The starting design is a 75-residue minibinder set against the ribosomal processing cysteine protease Prp from Clostridia.

Target sequence: MINAIIYRKDGKICGVELTGHAGYAKAGEDIVCSAVSALTLNTINAIEHFTEIPFRCEADEKKGGFLKVLFPLEGMADHDTQLLLQTLEMGLSAIETEYNRYFTLNDKEV

Starting binder: GFRVEEIGGDRVFEEPAIMSERNFKKLLRLAKIDPEEMVKRVKEEVKKNGSVVLDLKYEFQGKTYRSILRLSPPN

Folding the sequences together gives this model.
């Protein structure tokens, strides 16, 4: 099962966290993990390339696939950063709709 | 990179997290600090003292922000 958390503060996205167990994959889980990872990494790369927002990012594959990205207050005010993060949330929500046996998406207020 | 803890200012998250040197330089440029010289100074201070505290004030899109950061090795 892959779990995603979208962190919000006052209606703005300020973080994304992915956790998942890569051990005994079931049918379809590998595809879902790849889709979630590709969307998330592409979004992070786009923010780094197209914006000047300094974010914090931690990844640890040894603990069963861990990725955490945290944005400062200026990222919450930055239109381009928020649009990219909202686009990511839209894509993750679509994956959850089709593959809810393998992936969950949760929202958490900070 | 650096392990970064927001210990004051306009905080969003209290837990430490990893910030790449590239992202740290972005923050330094927003604060109008020479990124190459400051990164060198921070690395020396972290090696000598285990950590360093920076009080950064900067502007972004007409708004002023303040971050008080403790930087340490990215264990």
């Amino acid at each position: 099962m892959i779990n995603a958390i979208i962190y919000r503060k006052d209606g703005k996205i300020c973080g994304v966290e992915l956790t998942g167990h890569a051990g005994y994959a079931k049918a379809g889980e590998d595809i879902v993990c790849s889709a979630v990872s590709a969307l998330t990494l592409n979004t992070i790369n786009a923010i780094e390339h197209f914006t000047e927002i300094p974010f914090r990012c931690e990844a640890d594959e040894k603990k069963g696939g861990f990725l955490k990205v945290l944005f400062p207050l200026e990222g919450m005010a930055d239109h381009d950063t928020q649009l990219l993060l909202q686009t990511l949330e839209m894509g993750l929500s679509a994956i959850e709709t089709e593959y809810n046996r393998y992936f969950t998406l949760n929202d958490k207020e900070v | 990179g650096f392990r970064v803890e927001e210990i004051g200012g306009d905080r969003v998250f209290e837990e430490p997290a990893i910030m790449s040197e590239r992202n740290f330089k972005k923050l330094l440029r927003l604060a109008k600090i020479d990124p190459e010289e400051m990164v060198k100074r921070v690395k020396e201070e972290v090696k000598k003292n285990g950590s360093v505290v920076l009080d950064l004030k900067y502007e972004f899109q007409g708004k002023t922000y303040r971050s008080i950061l403790r930087l340490s090795p990215p264990n």

All structures here, and all verdicts on whether a mutation helps or harms binding, are computed rather than measured.

The binder's second strand pairs with a target strand through a backbone hydrogen bond from Ile18 to target Cys57. Its first helix lies along the target from Glu48 to Phe55, a loop sets Phe13 on a hydrophobic patch, and its Tyr58, Phe60 and Tyr65 gather around target Glu74. Each mutant is made from, and compared with, the best binder so far, called the reference.

Problem: Does Tyr65Arg leave predicted binding unchanged?

Solution: No, predicted binding goes down sharply. Tyr65, on the binder's fourth strand, rests against target Leu73 and Glu74, and the mutant cannot be placed reliably on the target. Arginine could in principle pair with the glutamate, but the flat aromatic ring seems to matter more.

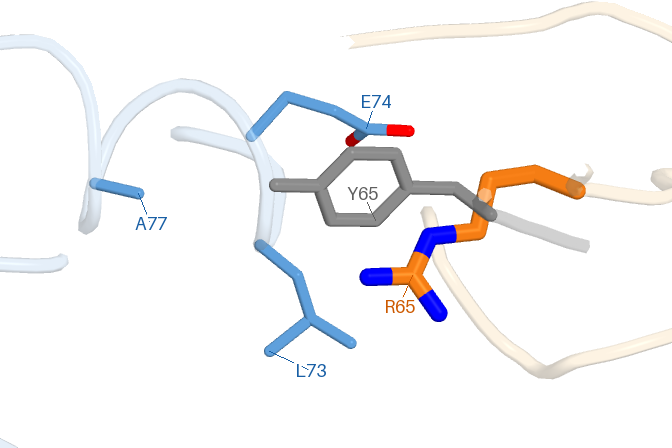
Tyr65Arg beside target Leu73, Glu74 and Ala77, with the old side chain gray, the new one orange and target residues blue. These views use one predicted model apiece and draw its polar contacts as dashes; the discussion ignores those that don't recur across predictions.

Problem: Is Ala17Lys expected to increase the affinity of the binder for the target?

Solution: No; a large decrease is expected. Ala17, on the binder's second strand, touches target Arg56, and with lysine no convincing complex emerges. A positive charge this close to target Arg56 and Lys68 is probably repelled.

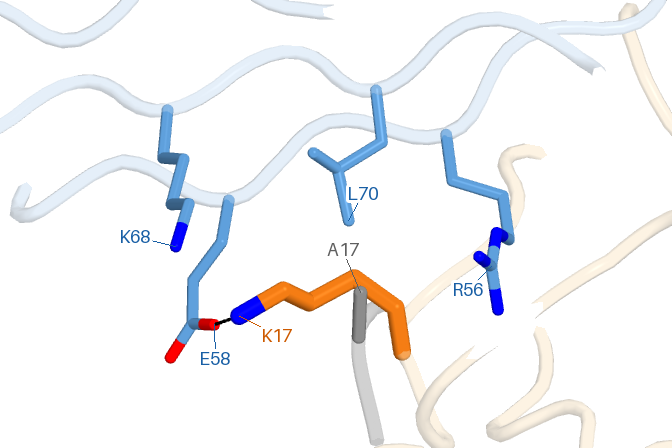
Ala17Lys with target Arg56, Glu58, Lys68 and Leu70.

Problem: Would Leu27Phe be a gain or a loss for modelled binding?

Solution: A large loss is predicted. Leu27, in the binder's first helix, sits against target Pro54, whereas the mutant's position is uncertain. The larger, rigid ring may not fit where the helix meets this target loop.

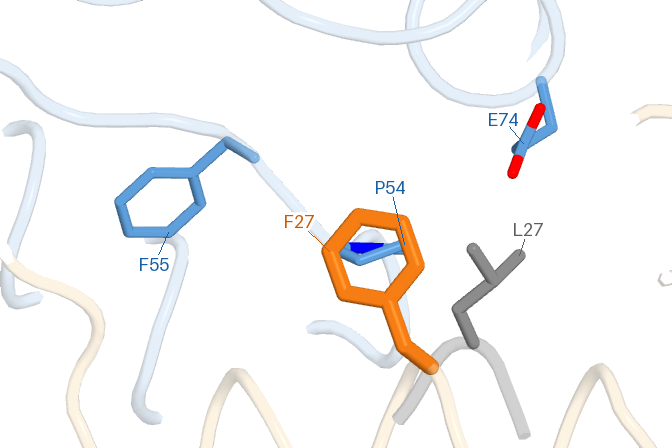
Leu27Phe near target Pro54, Phe55 and Glu74.

Problem: Does Phe13Tyr weaken the computed interaction between binder and target?

Solution: Yes, it is predicted to weaken it. The binder's Phe13 nestles among target Tyr7, Cys14, Leu70 and Val110, and tyrosine leaves the docking in doubt. Its hydroxyl may be costly to bury in such nonpolar surroundings.

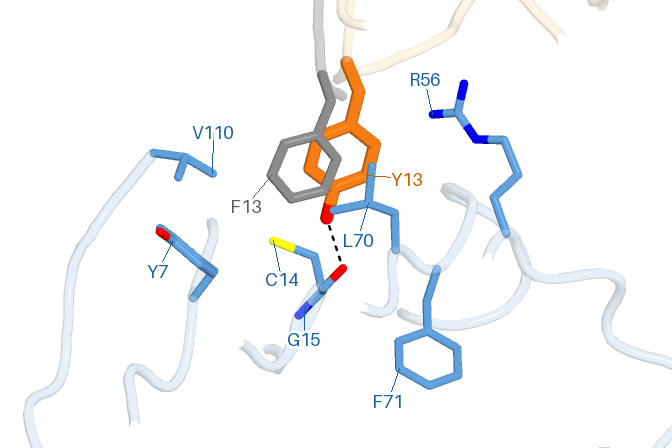
Phe13Tyr among target Tyr7, Cys14, Leu70 and Val110.

Problem: Rate Lys26His as positive, negative, or null for predicted affinity.

Solution: Strongly negative, most likely. From the binder's first helix, Lys26 hydrogen-bonds to the backbone of target Glu48 and Thr51 and leans on Glu52. The mutant has no dependable placement. Histidine, shorter and usually neutral, probably cannot serve these carbonyls near the end of a target helix.

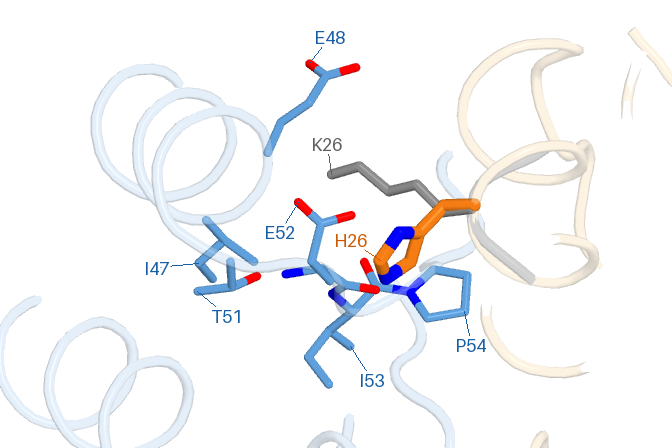
Lys26His laid onto the reference pose, near target Glu48, Thr51 and Glu52.

Problem: Does Asp10Ile leave computed binding unchanged?

Solution: No, computed binding falls steeply. Asp10, in a binder loop, touches target Leu73. Isoleucine looks a natural partner for leucine, yet no trustworthy complex results. The contact does not explain this, though the loop's shape may depend on aspartate.

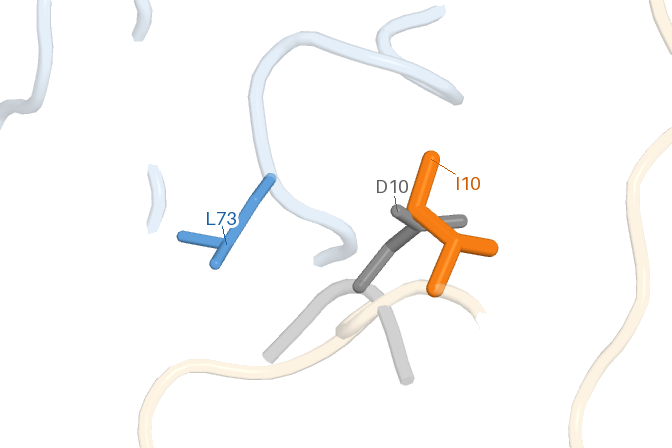
Asp10Ile next to target Leu73.

Problem: Is Ala17Gln expected to increase affinity?

Solution: No; a decrease is expected. Glutamine keeps the second strand's contact with target Arg56 and also reaches target Leu70. Placing a polar amide against leucine may cost more than the added contact returns.

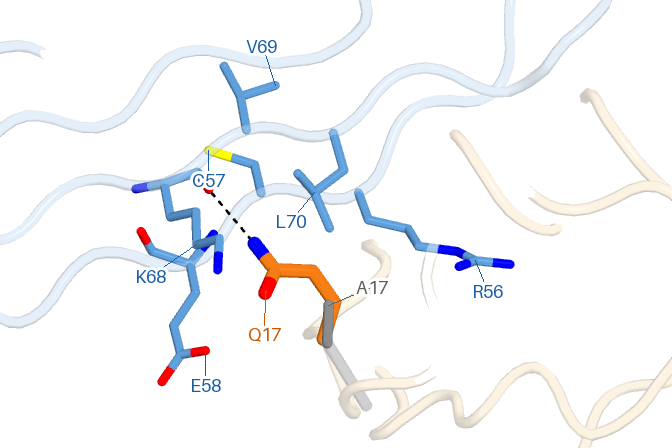
Ala17Gln facing target Arg56, Glu58, Lys68 and Leu70.

Problem: Would Phe13Pro be a gain or a loss for predicted binding?

Solution: A heavy predicted loss. The ring that meets target Tyr7, Cys14, Leu70 and Val110 is gone, and the binder finds no clear seat. Proline probably leaves the patch uncovered and may also distort the loop.

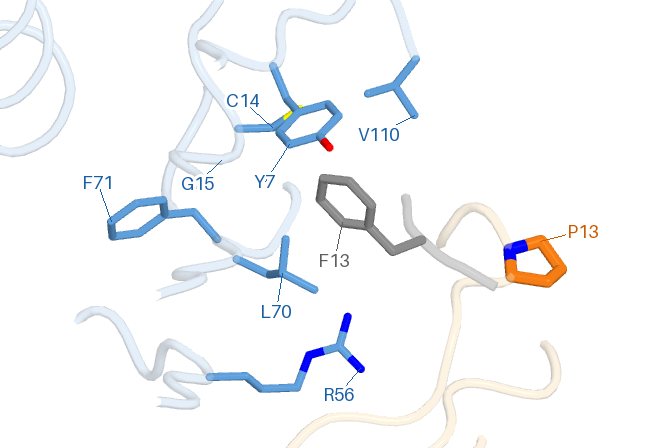
Phe13Pro superimposed on the reference pose, with target Tyr7, Cys14, Leu70 and Val110.

Problem: Does Arg22Lys weaken the modelled interaction?

Solution: No, the modelled interaction tightens, and this mutant becomes the reference. Arg22, in the binder's first helix, lies against target Glu48 and forms a salt bridge with it. Lysine keeps the contact but shows no bridge in this structure, so the contacts do not account for the gain.

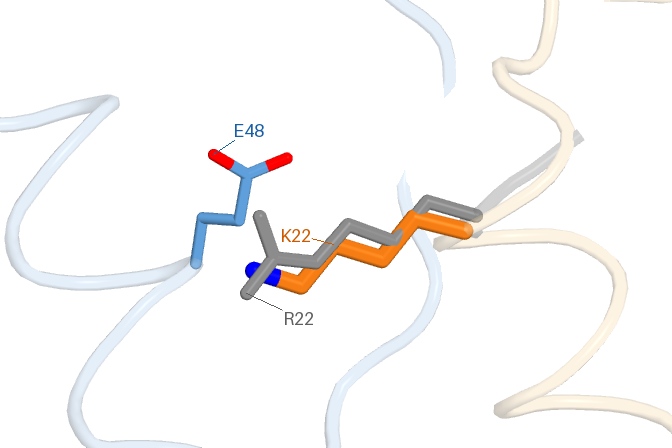
Arg22Lys beside target Glu48.

Problem: With Lys22 in the binder, rate Phe13Tyr as positive, negative, or null for predicted affinity.

Solution: Negative, most likely. Tyrosine hydrogen-bonds to the backbone of target Cys14 and Phe71 and lies against Leu70 and Phe71, but gives up phenylalanine's packing with Tyr7, Cys14 and Val110. Binder Val4 also loses target Arg56, and binder Val12 loses target Cys14. Satisfying the hydroxyl apparently pulls nearby contacts apart.

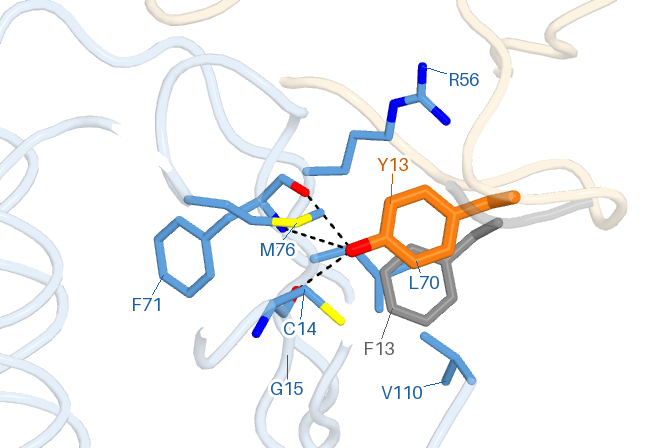
Phe13Tyr with target Cys14, Leu70 and Phe71.

Problem: Does Gln61Lys leave predicted binding unchanged?

Solution: No, predicted binding goes up, and Lys61 joins Lys22 in the reference. In this binder loop, glutamine's hydrogen bond to target Asp78 gives way to a salt bridge. A full positive charge is plausibly the better match for the carboxylate.

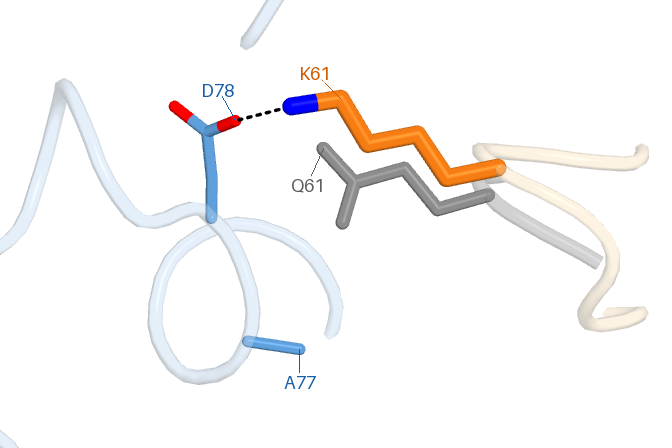
Gln61Lys near target Ala77 and Asp78.

Problem: Is Asn23Leu expected to increase affinity for the target?

Solution: No; a large decrease is expected. Asn23, in the binder's first helix, touches target Pro54 and Phe55 and hydrogen-bonds to the latter's backbone. Leucine cannot make that bond, which may be why the mutant lacks a well-defined position.

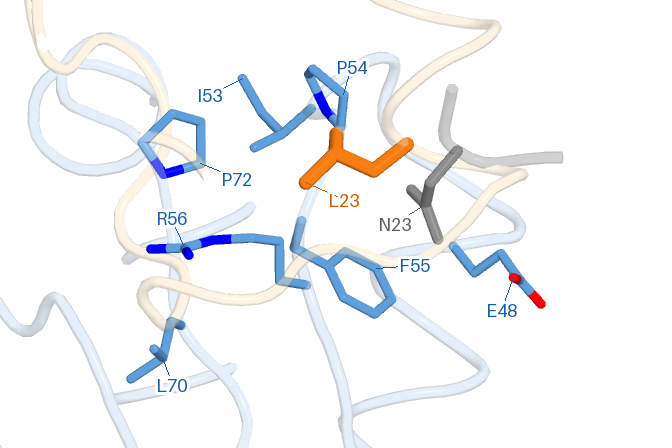
Asn23Leu laid onto the reference pose, near target Ile53, Pro54 and Phe55.

Problem: Would Phe13Ile be a gain or a loss for computed binding?

Solution: A computed loss. Isoleucine still meets target Tyr7, Cys14 and Leu70, and its backbone gains a hydrogen bond to target Arg56. However, it no longer reaches target Val110, and binder Glu15 slips off target Leu70. Hydrophobicity alone seems insufficient without the ring's size and shape.

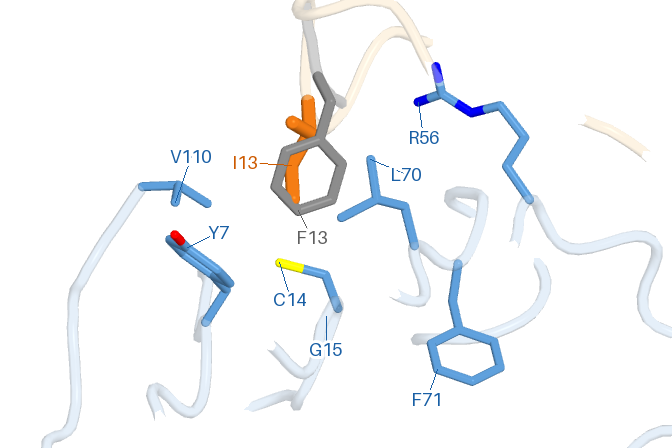
Phe13Ile among target Tyr7, Cys14, Arg56, Leu70 and Val110.

Problem: Does Met19Val weaken the predicted interaction?

Solution: Yes, the predicted interaction weakens greatly. Met19, on the binder's second strand, lies along target Arg56, while the valine mutant cannot be docked with any certainty. A short, branched side chain probably lacks the reach to cover the arginine.

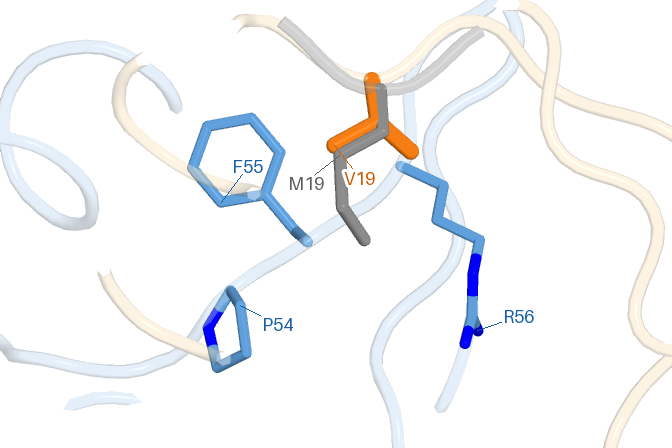
Met19Val with target Pro54, Phe55 and Arg56.

Problem: With both Lys22 and Lys61 in the binder, rate Phe13Tyr as positive, negative, or null for predicted affinity.

Solution: Strongly negative, most likely. Phenylalanine's fit against target Tyr7, Cys14, Leu70 and Val110 is replaced by no reliable arrangement. Tyrosine has now fared worse in three backgrounds, which points to the hydroxyl itself as the trouble.

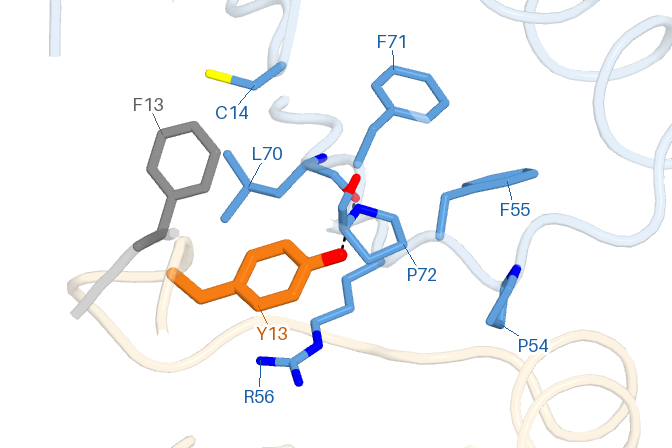
Phe13Tyr near target Cys14, Arg56, Leu70 and Phe71.

Problem: Does Val4Leu leave modelled binding unchanged?

Solution: No, modelled binding drops a long way. Val4, on the binder's first strand, touches target Arg56 and hydrogen-bonds to it through its own backbone. Leucine makes no lasting contact with the target, and binder Lys26 loses target Glu52. Valine's preference for strands may help hold this backbone in place.

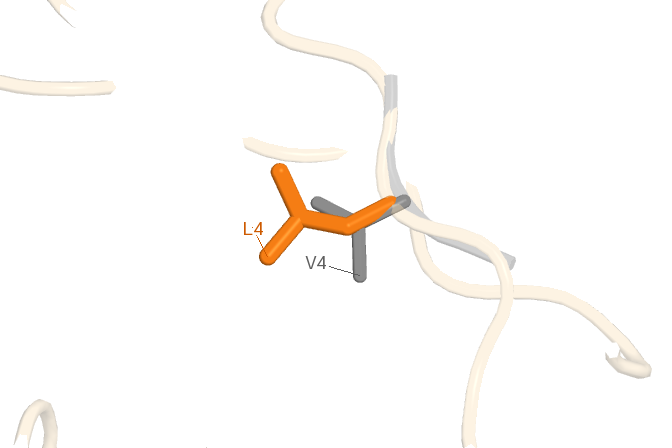
Val4Leu with the reference laid onto the mutant's pose and no target residue near enough to draw.

Problem: Is Ala17Leu expected to increase affinity?

Solution: Yes, an increase is expected, and Leu17 enters the reference. Where alanine touches only target Arg56, leucine extends from the second strand to target Cys57, Glu58, Lys68 and Leu70 as well. It probably covers Leu70 and the hydrocarbon stems of the charged residues. Since lysine and glutamine both fare worse than alanine, added bulk seems to help only when nonpolar.

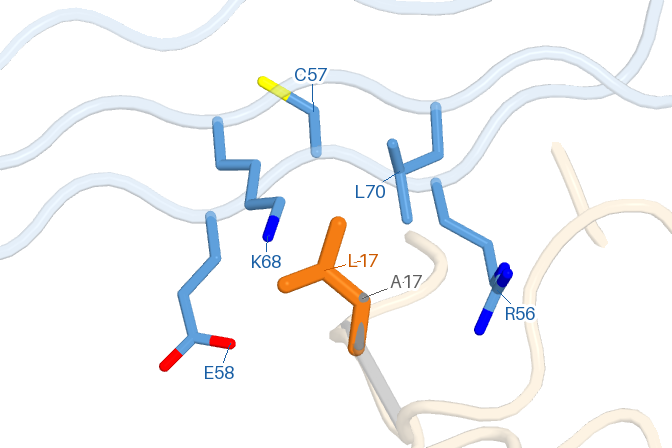
Ala17Leu facing target Arg56, Cys57, Glu58, Lys68 and Leu70.

Problem: Would Asn23Ile be a gain or a loss for predicted binding?

Solution: A large predicted loss. Isoleucine keeps the helix in touch with target Pro54 but loses both the packing and the hydrogen bond with Phe55. Binder Phe60 picks up target Glu52, but binder Arg3 loses its salt bridge to target Glu58, and binder Val4 parts from target Arg56. As with leucine, the missing amide is the likely cause.

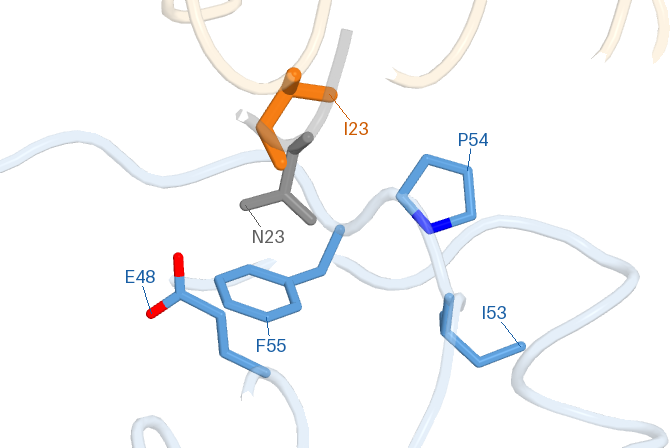
Asn23Ile near target Glu48, Ile53, Pro54 and Phe55.

The best design overall carries Arg22Lys, Gln61Lys and Ala17Leu. It is predicted to bind far better than the start, with a confidently modelled interface in which binder Lys22 does form a salt bridge to target Glu48.

Final binder: GFRVEEIGGDRVFEEPLIMSEKNFKKLLRLAKIDPEEMVKRVKEEVKKNGSVVLDLKYEFKGKTYRSILRLSPPN

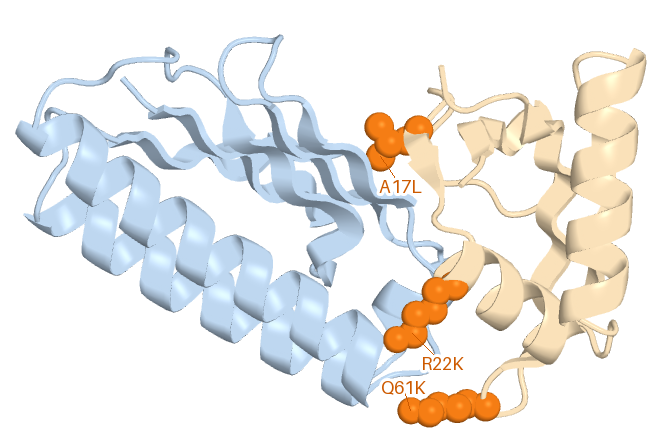
The whole final complex, with the target pale blue, the binder pale orange and its Leu17, Lys22 and Lys61 side chains as orange spheres.

The predictions favor a binder that pairs its Ile18 backbone with target Cys57 and surrounds target Arg56, using valine at position 4, methionine at 19 and a nonpolar leucine at 17. The target's hydrophobic patch is best served by phenylalanine at binder position 13. Along the binder's helix, they favor Asn23 and Lys26 for hydrogen bonds to the target backbone, Leu27 against target Pro54, and Lys22 beside target Glu48. Further along, binder Lys61 suits target Asp78, and aromatic Tyr65 suits target Leu73 and Glu74.

In the binder, the predictions argue against a hydroxyl or a smaller side chain at 13, a polar or positive one at 17, and an aliphatic one at 23. They also disfavor leucine at 4, isoleucine at 10, valine at 19, histidine at 26, phenylalanine at 27 and arginine at 65.